# Mutations at the interface of an antibody Fv and Arabidopsis DJ1C

A lysine in a helix of Arabidopsis thaliana protein DJ-1 homolog C (DJ1C) marks the target site, where it meets both chains of an antibody Fv. All structures and binding effects described here are predicted by computation, not measured.

Target: KKVLVPIGYGTEEIEAVVLVDVLRRAGADVTVASVEQKLEVEGSSGTRLLADVLISKCADQVYDLVALPGGMPGAVRLRDCEILEKIMKRQAEDKRLYGAISMAPAITLLPWGLLTRKRTTGHPAFFGKLPTFWAVKTNIQISGELTTSRGPGTSFQFALSLAEQLF

Starting Fv: VH: EVQLVQSGAEVKKPGASVKVSCKASGYTFTSYYIHWVRQAPGQGLEWIGGINPSGGYTWYRRKFQGRVTMTADTSTSTVYMELSSLRSEDTAVYYCAREPYYDSSWFDYWGQGTLVTVSS VL: DVQVTQSPSSLSASVGDRVTITCRSSQSLLYSSGKTYLSWYLHKPGKAPQLLIYEVSNRFSGVPDRFSGSGSGTDFTLTISSLQPEDFATYYCQQSYSTPYTFGQGTKVEIK

Backbone model:
């Protein structure tokens, strides 16, 4: 099973590292891809993370799961990456699994139109930006191929839910 | 003083495999991607795929997926490309080329090329 | 996939001529960082390709001043201001915005 975890400047370290660690321990082939112009990126709390590749290398690959960490400005950096947007839209169109935690549902997925008619949760500070009828306050929310979660405190639950859906 | 030195020419029959080596020197091997590009007779340049030697991560052009395997040996600073189930249209000169990890996506230095001839 | 197309496919020129080769991309090669991922290579038979121009207009180390690149977005140009005997070769543009990385079909520059 192939998994993409994109990161950028200001990515939430707990969310990213827990995703990668849990999914790799479950046996997934996880690629950490930087949306910046270098492999080393500084997370939201100053931790330096080293990606496996730049996102440009991922453009034509097929992933069983694409999982987005949150963080500020991390979620914005992911939103602004056209390559990642195309990967995610293809993921959703092909009904393959994708996930977003914390700020990523509201900041990254919503502008891409990937929350339409999907029950979603997200970071408490950005919950009000989610479509009112579809927003829910659960720790993990699965809506078809989309899984969402709330923040660093739910990172293990989020990653384990994704692992269970993959295998 | 950056050098990429490739293994010598090979002649193979259809259905066989070939493994081409690319030995790097004059730079930090684990700070650059290595890519493979080929040119068939009378044709242009065709990108095959690449590898990050630092973790062994590979990405292959779709038409080669399933037939190509790239590996890196950091102890010898050498990348290998193996192409299996060879066909006559795989006859080409195969080049390795390096790409910087950061803020770049161009092939600054190339190996000398390895001619692989597939004939019955 | 991002495609790049060169024009012309070949040309004949004399030493001293100004030569212009164009490259068009099927989509913008401008990344969110502000950088544009278009490069030019020179290739002579029996030799490895050589990087000439990276990031649209930057000459690679050791490349003579007569080579220049320009353009933006989807349209790019390689110019040789005064063709020299050693410049007769095939020239390729390449996009490296996203994989698969693709090369133009090549422009063969021949002596008239």
């Amino acid at each position: 099973k192939k998994v993409l975890v994109p990161i950028g400047y200001g990515t939430e370290e707990i969310e990213a590292v827990v995703l990668v660690d849990v999914l790799r321990r479950a046996g997934a082939d996880v690629t950490v891809a930087s949306v910046e112009q270098k492999l080393e990126v500084e997370g939201s709390s100053g931790t330096r993370l080293l990606a496996d590749v730049l996102i440009s290398k991922c453009a034509d690959q097929v992933y069983d799961l694409v999982a987005l960490p949150g963080g500020m400005p991390g979620a914005v950096r992911l939103r602004d990456c056209e390559i990642l947007e195309k990967i995610m839209k293809r993921q959703a169109e092909d009904k393959r699994l994708y996930g977003a935690i914390s700020m990523a549902p509201a900041i990254t997925l919503l502008p891409w139109g990937l929350l339409t008619r999907k029950r979603t949760t997200g970071h408490p500070a950005f919950f009000g930006k989610l479509p009112t009828f579809w927003a829910v306050k659960t720790n993990i929310q699965i809506s078809g191929e989309l899984t969402t979660s709330r923040g660093p405190g739910t990172s293990f639950q989020f990653a384990l839910s994704l692992a269970e859906q993959l295998f | 003083e950056v050098q990429l030195v490739q293994s010598g020419a090979e002649v193979k029959k259809p259905g066989a495999s070939v493994k081409v080596s690319c030995k790097a020197s004059g730079y930090t091997f684990t700070s650059y991607y290595i890519h493979w590009v080929r040119q068939a007779p009378g044709q242009g340049l065709e990108w095959i795929g690449g590898i990050n030697p630092s973790g062994g991560y590979t990405w292959y052009r779709r038409k080669f997926q399933g037939r190509v395997t790239m590996t890196a040996d950091t102890s010898t600073s050498t990348v290998y490309m193996e192409l299996s189930s060879l066909r006559s249209e795989d006859t080409a000169v195969y080049y390795c080329a390096r790409e910087p990890y950061y803020d770049s996506s161009w092939f600054d230095y190339w190996g000398q090329g390895t001619l692989v001839t597939v004939s019955s | 996939d991002v495609q790049v197309t060169q024009s012309p496919s070949s040309l004949s020129a004399s030493v001293g001529d100004r030569v212009t080769i164009t490259c068009r991309s099927s989509q913008s090669l401008l990344y969110s960082s502000g950088k544009t991922y278009l490069s030019w290579y020179l290739h002579k038979p029996g030799k490895a390709p050589q990087l000439l121009i990276y990031e649209v207009s930057n000459r690679f180390s050791g490349v003579p001043d007569r080579f220049s690149g320009s353009g933006s977005g989807t349209d790019f140009t390689l110019t040789i201001s005064s063709l020299q005997p050693e410049d007769f070769a095939t020239y390729y543009c390449q996009q490296s915005y996203s994989t698969p990385y693709t090369f133009g079909q090549g422009t063969k520059v021949e002596i008239k």

Numbering is sequential along each chain. H: and L: mark the binder's heavy and light chains, and target residues have no prefix.

Initially, Lys57 forms a salt bridge with H:Glu99 and lies against H:Tyr33, H:Trp59, L:Thr99 and L:Tyr101. CDR-H3 meets the Gln37–Leu39 loop, while the light chain reaches Glu82, Ile83 and Lys86 on another helix. Each variant is built on the template, the best design so far.

## 1. Tyrosines in CDR-H2 and CDR-L3

If H:Y57F/L:Y97S were made, binding would probably be severely compromised. In the template, H:Tyr57 rests on Asp52, while L:Tyr97 hydrogen-bonds to Glu82 and covers Ile83. The variant cannot be placed reliably. Serine is probably too short to replace the light-chain ring, but the two mutations are not separated.

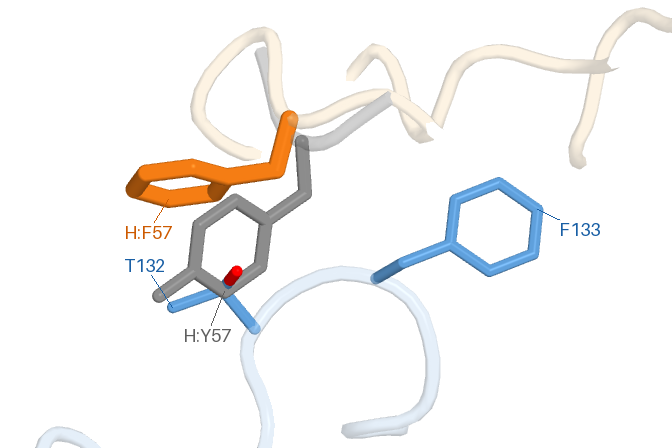
H:Y57F near Thr132 and Phe133, with the old binder overlaid on the new pose (old side chain gray, new orange, target blue). Only one of the repeated predictions is pictured each time, with dashes for its possible hydrogen bonds; the description keeps to bonds found in a majority of the models.

## 2. Four positions in CDR-H3

In the H:Y102E/S104Y/W106G/F107W variant, predicted recognition is improved. H:Glu102 lies against Lys38 as the tyrosine did, offering a complementary charge without a salt bridge. The other three positions have no stable target contact before or after. Elsewhere, H:Arg62 gains a hydrogen bond to the Asp60 backbone, and L:Tyr101 one to Ser56. The loop may settle differently, though no single mutation can be credited. All four enter the template.

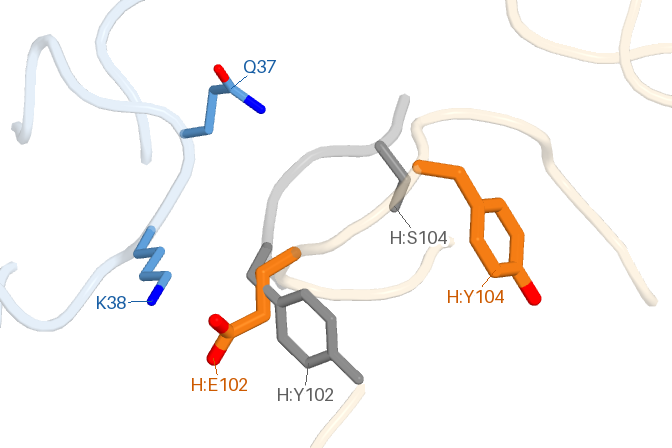
H:Y102E/S104Y with Gln37 and Lys38.

## 3. A reversion in CDR-H3

When H:E102Y is introduced, modelled binding is weakened. The ring touches Leu39 as well as Lys38, and H:Tyr104 reaches Leu54, but H:Tyr33 loses its hydrogen bond to the Leu54 backbone. That loss may outweigh the added packing. The template keeps the glutamate.

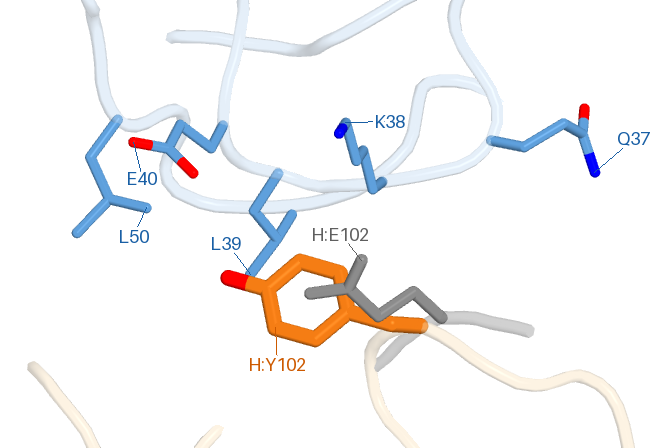
H:E102Y with Gln37, Lys38, Leu39 and Glu40.

## 4. The reversion with a CDR-H2 mutation

If H:W59F/E102Y were made, binding would probably be improved. H:Phe59 keeps the tryptophan's contact with Lys57 but gives up Val53, and H:Tyr57 leaves Thr31. H:Tyr102 again spans Lys38 and Leu39. Only H:W59F distinguishes this design from variant 3, so the gain traces to phenylalanine. Its smaller ring may fit better beside the lysine, letting H:Tyr33 keep its backbone bond. This becomes the template.

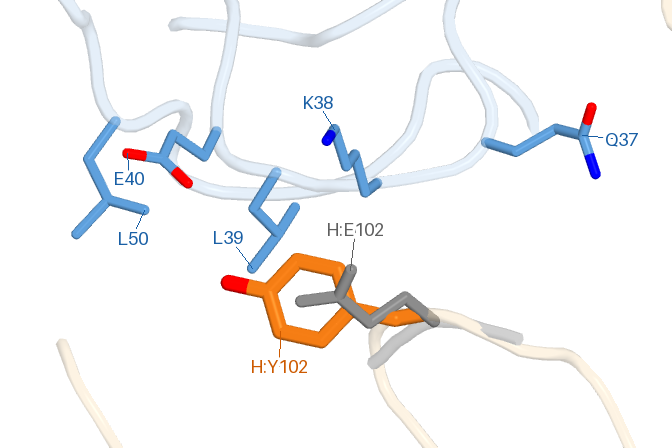
H:E102Y beside Lys38, Leu39 and Leu50.

## 5. Four interface tyrosines

In the H:Y33W/Y57H/Y102T/L:Y97F variant, predicted recognition is far poorer, and no dependable binding mode emerges. The mutations remove tyrosines that hydrogen-bond to the Leu54 backbone (H:Tyr33), Arg24 and Asp52 (H:Tyr57), and Glu82 (L:Tyr97), along with the ring over Lys38 and Leu39. Any of these losses could contribute.

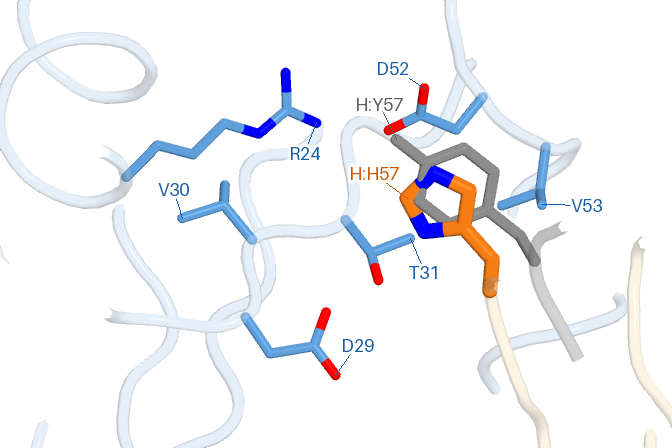
H:Y57H with Arg24, Thr31, Asp52 and Val53.

## 6. CDR-H1, CDR-H2 and CDR-L1

When H:H35W/Y57N/L:Y31V/K35T is introduced, computed binding is greatly weakened and the Fv's placement becomes uncertain. In the template, L:Tyr31 bonds to the Val35 backbone and covers Cys81 and Ile83, a reach valine lacks. H:His35 only grazes Lys57, and L:Lys35 Gln37. Tryptophan might crowd Lys57, and asparagine might miss Arg24 and Asp52, but the causes remain unresolved.

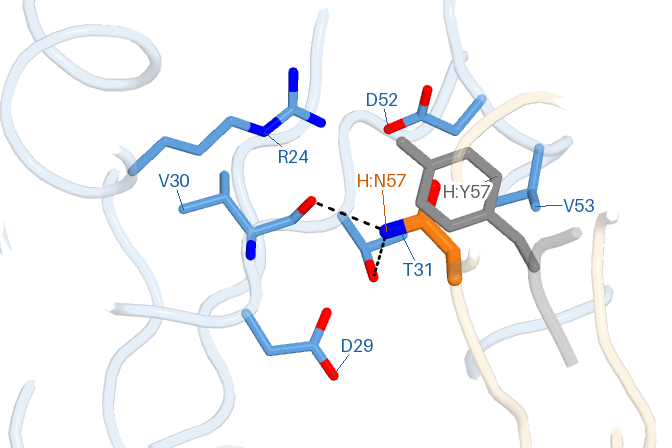
H:Y57N with Arg24, Asp52 and Val53.

## 7. CDR-H3 and two CDR-L3 serines

If H:Y104S/L:S96Y/S98E were made, binding would probably be about the same. L:Glu98 keeps the serine's Ile83 contact, adds Ala59 and forms a salt bridge with Lys86. The other two positions still make no lasting contact. L:Ser33 and L:Lys35 gain hydrogen bonds to Gln37, but the bonds from H:Tyr57 to Arg24 and L:Tyr97 to Glu82 disappear, as does L:Tyr31 packing against Ile83. Gains and losses apparently cancel, and the template stands.

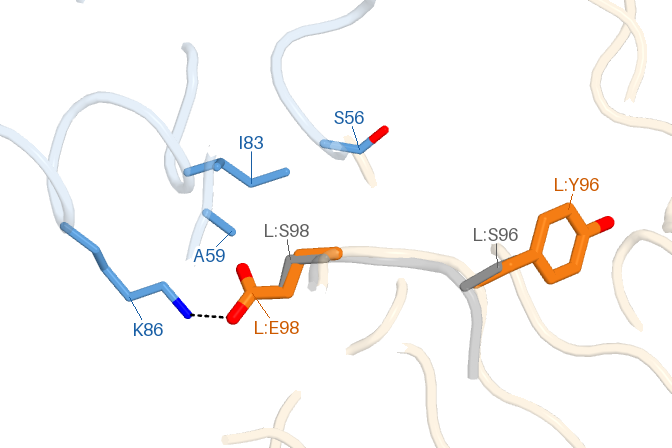
L:S96Y/S98E with Ala59, Ile83 and Lys86.

## 8. Aromatic residues in three loops

In the H:F59W/Y104S/L:S96Y variant, predicted recognition is poorer than in the template. Tryptophan regains Val53 alongside Lys57, while L:Thr99 loses hydrogen bonds to the Ala59 and Asp60 backbones. The other mutated positions form no stable contacts. Although not isolated here, the larger ring is a plausible cause, consistent with variant 4.

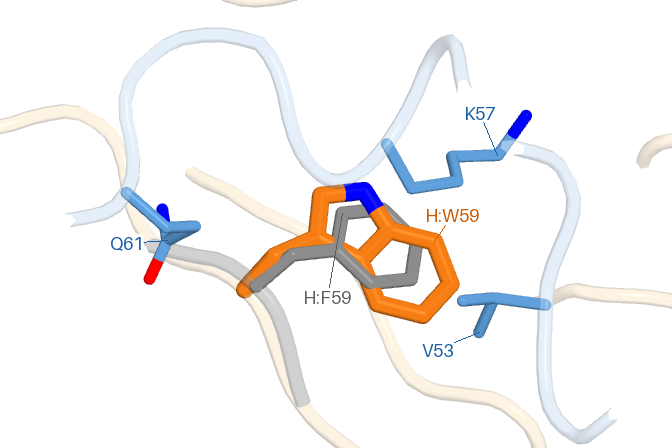
H:F59W with Val53, Lys57 and Gln61.

## 9. Glutamates in CDR-H3 and CDR-L3

When H:D103E/Y104S/L:S96Y/S98E is introduced, modelled binding is slightly improved. L:Glu98 again adds Ala59 and the Lys86 salt bridge to its Ile83 contact, and L:Tyr97 loses its Glu82 bond. Only H:D103E separates this design from variant 7, yet neither acid there holds a steady contact, so the contacts do not explain the small advantage. All four mutations are carried forward.

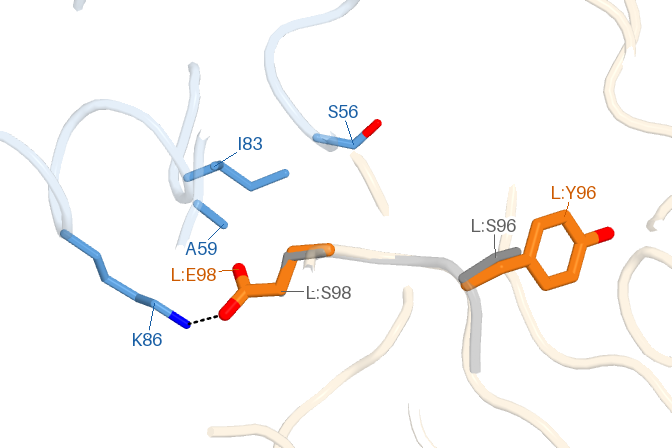
L:S96Y/S98E beside Ser56, Ala59, Ile83 and Lys86.

## 10. The first CDR of each chain

If H:Y33I/L:K35T were made, binding would probably be badly compromised. No reliable complex is obtained. Isoleucine cannot reproduce the tyrosine's hydrogen bond to the Leu54 backbone or its flat face against Lys57, and threonine may fall short of Gln37, which L:Lys35 touches. Either loss could matter.

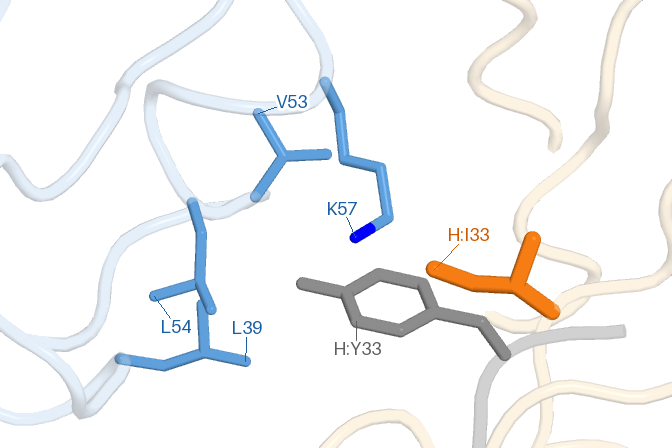
H:Y33I with Leu39, Val53, Leu54 and Lys57.

## 11. Two conservative heavy-chain mutations

In the H:Y57F/E103D variant, predicted recognition roughly equals that of the template, which is retained. H:Phe57 rests on Asp52, whereas the tyrosine only brushed Val53. H:Asp103 gains a backbone-to-backbone bond with Gln37 and touches Leu54, while L:Thr99 loses a bond to Asp60. This tolerance of phenylalanine points toward L:Y97S as the problem in variant 1, although the backgrounds differ.

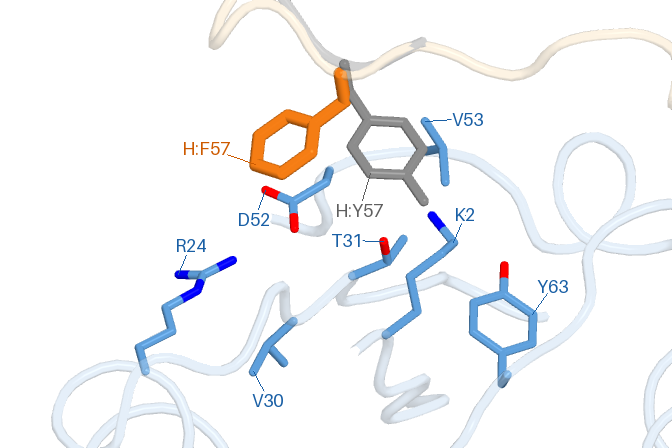
H:Y57F with Arg24, Thr31, Asp52 and Val53.

## 12. A hydroxyl and a shorter acid

When H:F59Y/E103D is introduced, computed binding is greatly weakened, leaving no well-defined pose. In the template, H:Phe59 lies against Lys57 and H:Glu103 has no steady partner. Since variant 11 accommodates H:E103D, suspicion falls on the added hydroxyl, which may lack room or a bonding partner.

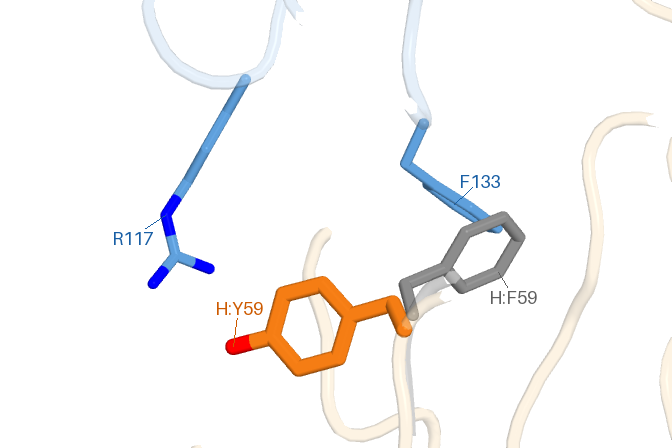
H:F59Y near Arg117 and Phe133, with the old binder overlaid on the new pose.

## 13. Two tyrosine-to-leucine mutations

If H:Y57L/Y102L were made, binding would probably be essentially unchanged. H:Leu57 settles against Thr31 and Val53, more contact than the tyrosine made, whereas H:Leu102 trades packing against Lys38 for glancing contact with it and Gln37. H:Arg62 gains a salt bridge to Asp60, but L:Thr99 loses bonds to Ala59 and Asp60, and H:Tyr60 to Gln61. These shifts seem to balance, and the template is kept.

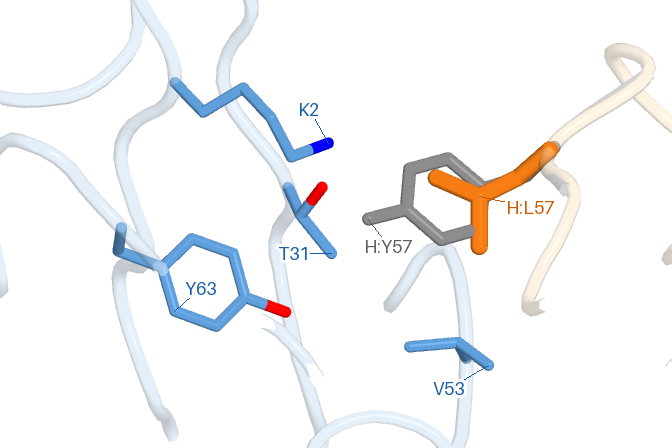
H:Y57L with Lys2, Thr31, Val53 and Tyr63.

## 14. An aspartate and an arginine

In the H:E103D/L:L30R variant, predicted recognition is poorer. Like the leucine, L:Arg30 only skims Glu82, forming no salt bridge, and H:Asp103 gains no stable contact. H:Arg62 pairs with Asp60, but L:Ser33 loses packing against Gln37 and L:Glu98 against Ile83. Arginine may unsettle the light-chain loops, though its effect is not isolated.

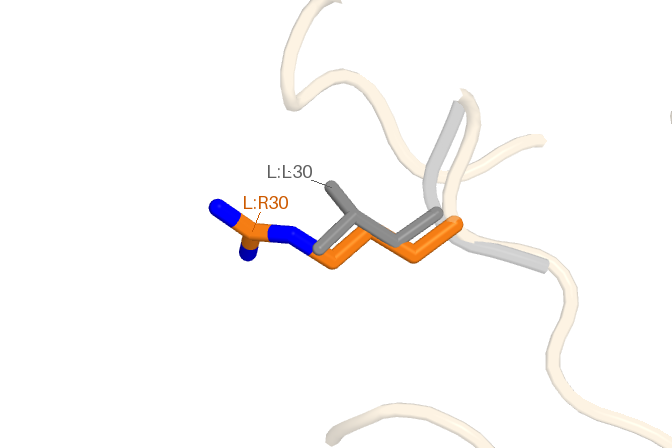
L:L30R, with no target residue close enough to be drawn.

## The resulting design and the site's preferences

Variant 9 is the best overall and is predicted to bind far better than the starting Fv. Its net mutations are H:W59F/D103E/W106G/F107W and L:S96Y/S98E.

Final Fv: VH: EVQLVQSGAEVKKPGASVKVSCKASGYTFTSYYIHWVRQAPGQGLEWIGGINPSGGYTFYRRKFQGRVTMTADTSTSTVYMELSSLRSEDTAVYYCAREPYYESSGWDYWGQGTLVTVSS VL: DVQVTQSPSSLSASVGDRVTITCRSSQSLLYSSGKTYLSWYLHKPGKAPQLLIYEVSNRFSGVPDRFSGSGSGTDFTLTISSLQPEDFATYYCQQYYETPYTFGQGTKVEIK

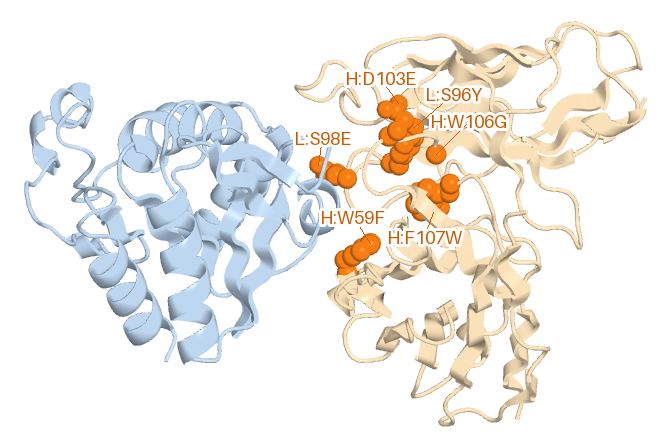
The final complex, with the target pale blue, the binder pale orange and side chains that differ from the start as orange spheres.

The predictions favor enclosing Lys57 with an acid, H:Glu99, and the rings of H:Tyr33, H:Phe59 and L:Tyr101. Hydrogen bonds to the target backbone from H:Tyr33, H:Asn52, L:Tyr31 and especially L:Thr99 support this core. Tyrosines cover the hydrophobic spots, H:Tyr101 on Leu39 and L:Tyr31 and L:Tyr97 on Ile83. L:Glu98 complements Lys86, although that bridge brings no clear gain of its own, and H:Gly106 and H:Trp107 are supported only as part of a group.

H:Tyr57 and H:Tyr102 appear more permissive, accepting leucine together. The predictions disfavor enlarging H:Phe59 to tryptophan or tyrosine and, on evidence from combined mutations only, introducing L:Arg30 or replacing H:Tyr33, L:Tyr31, L:Lys35 or L:Tyr97.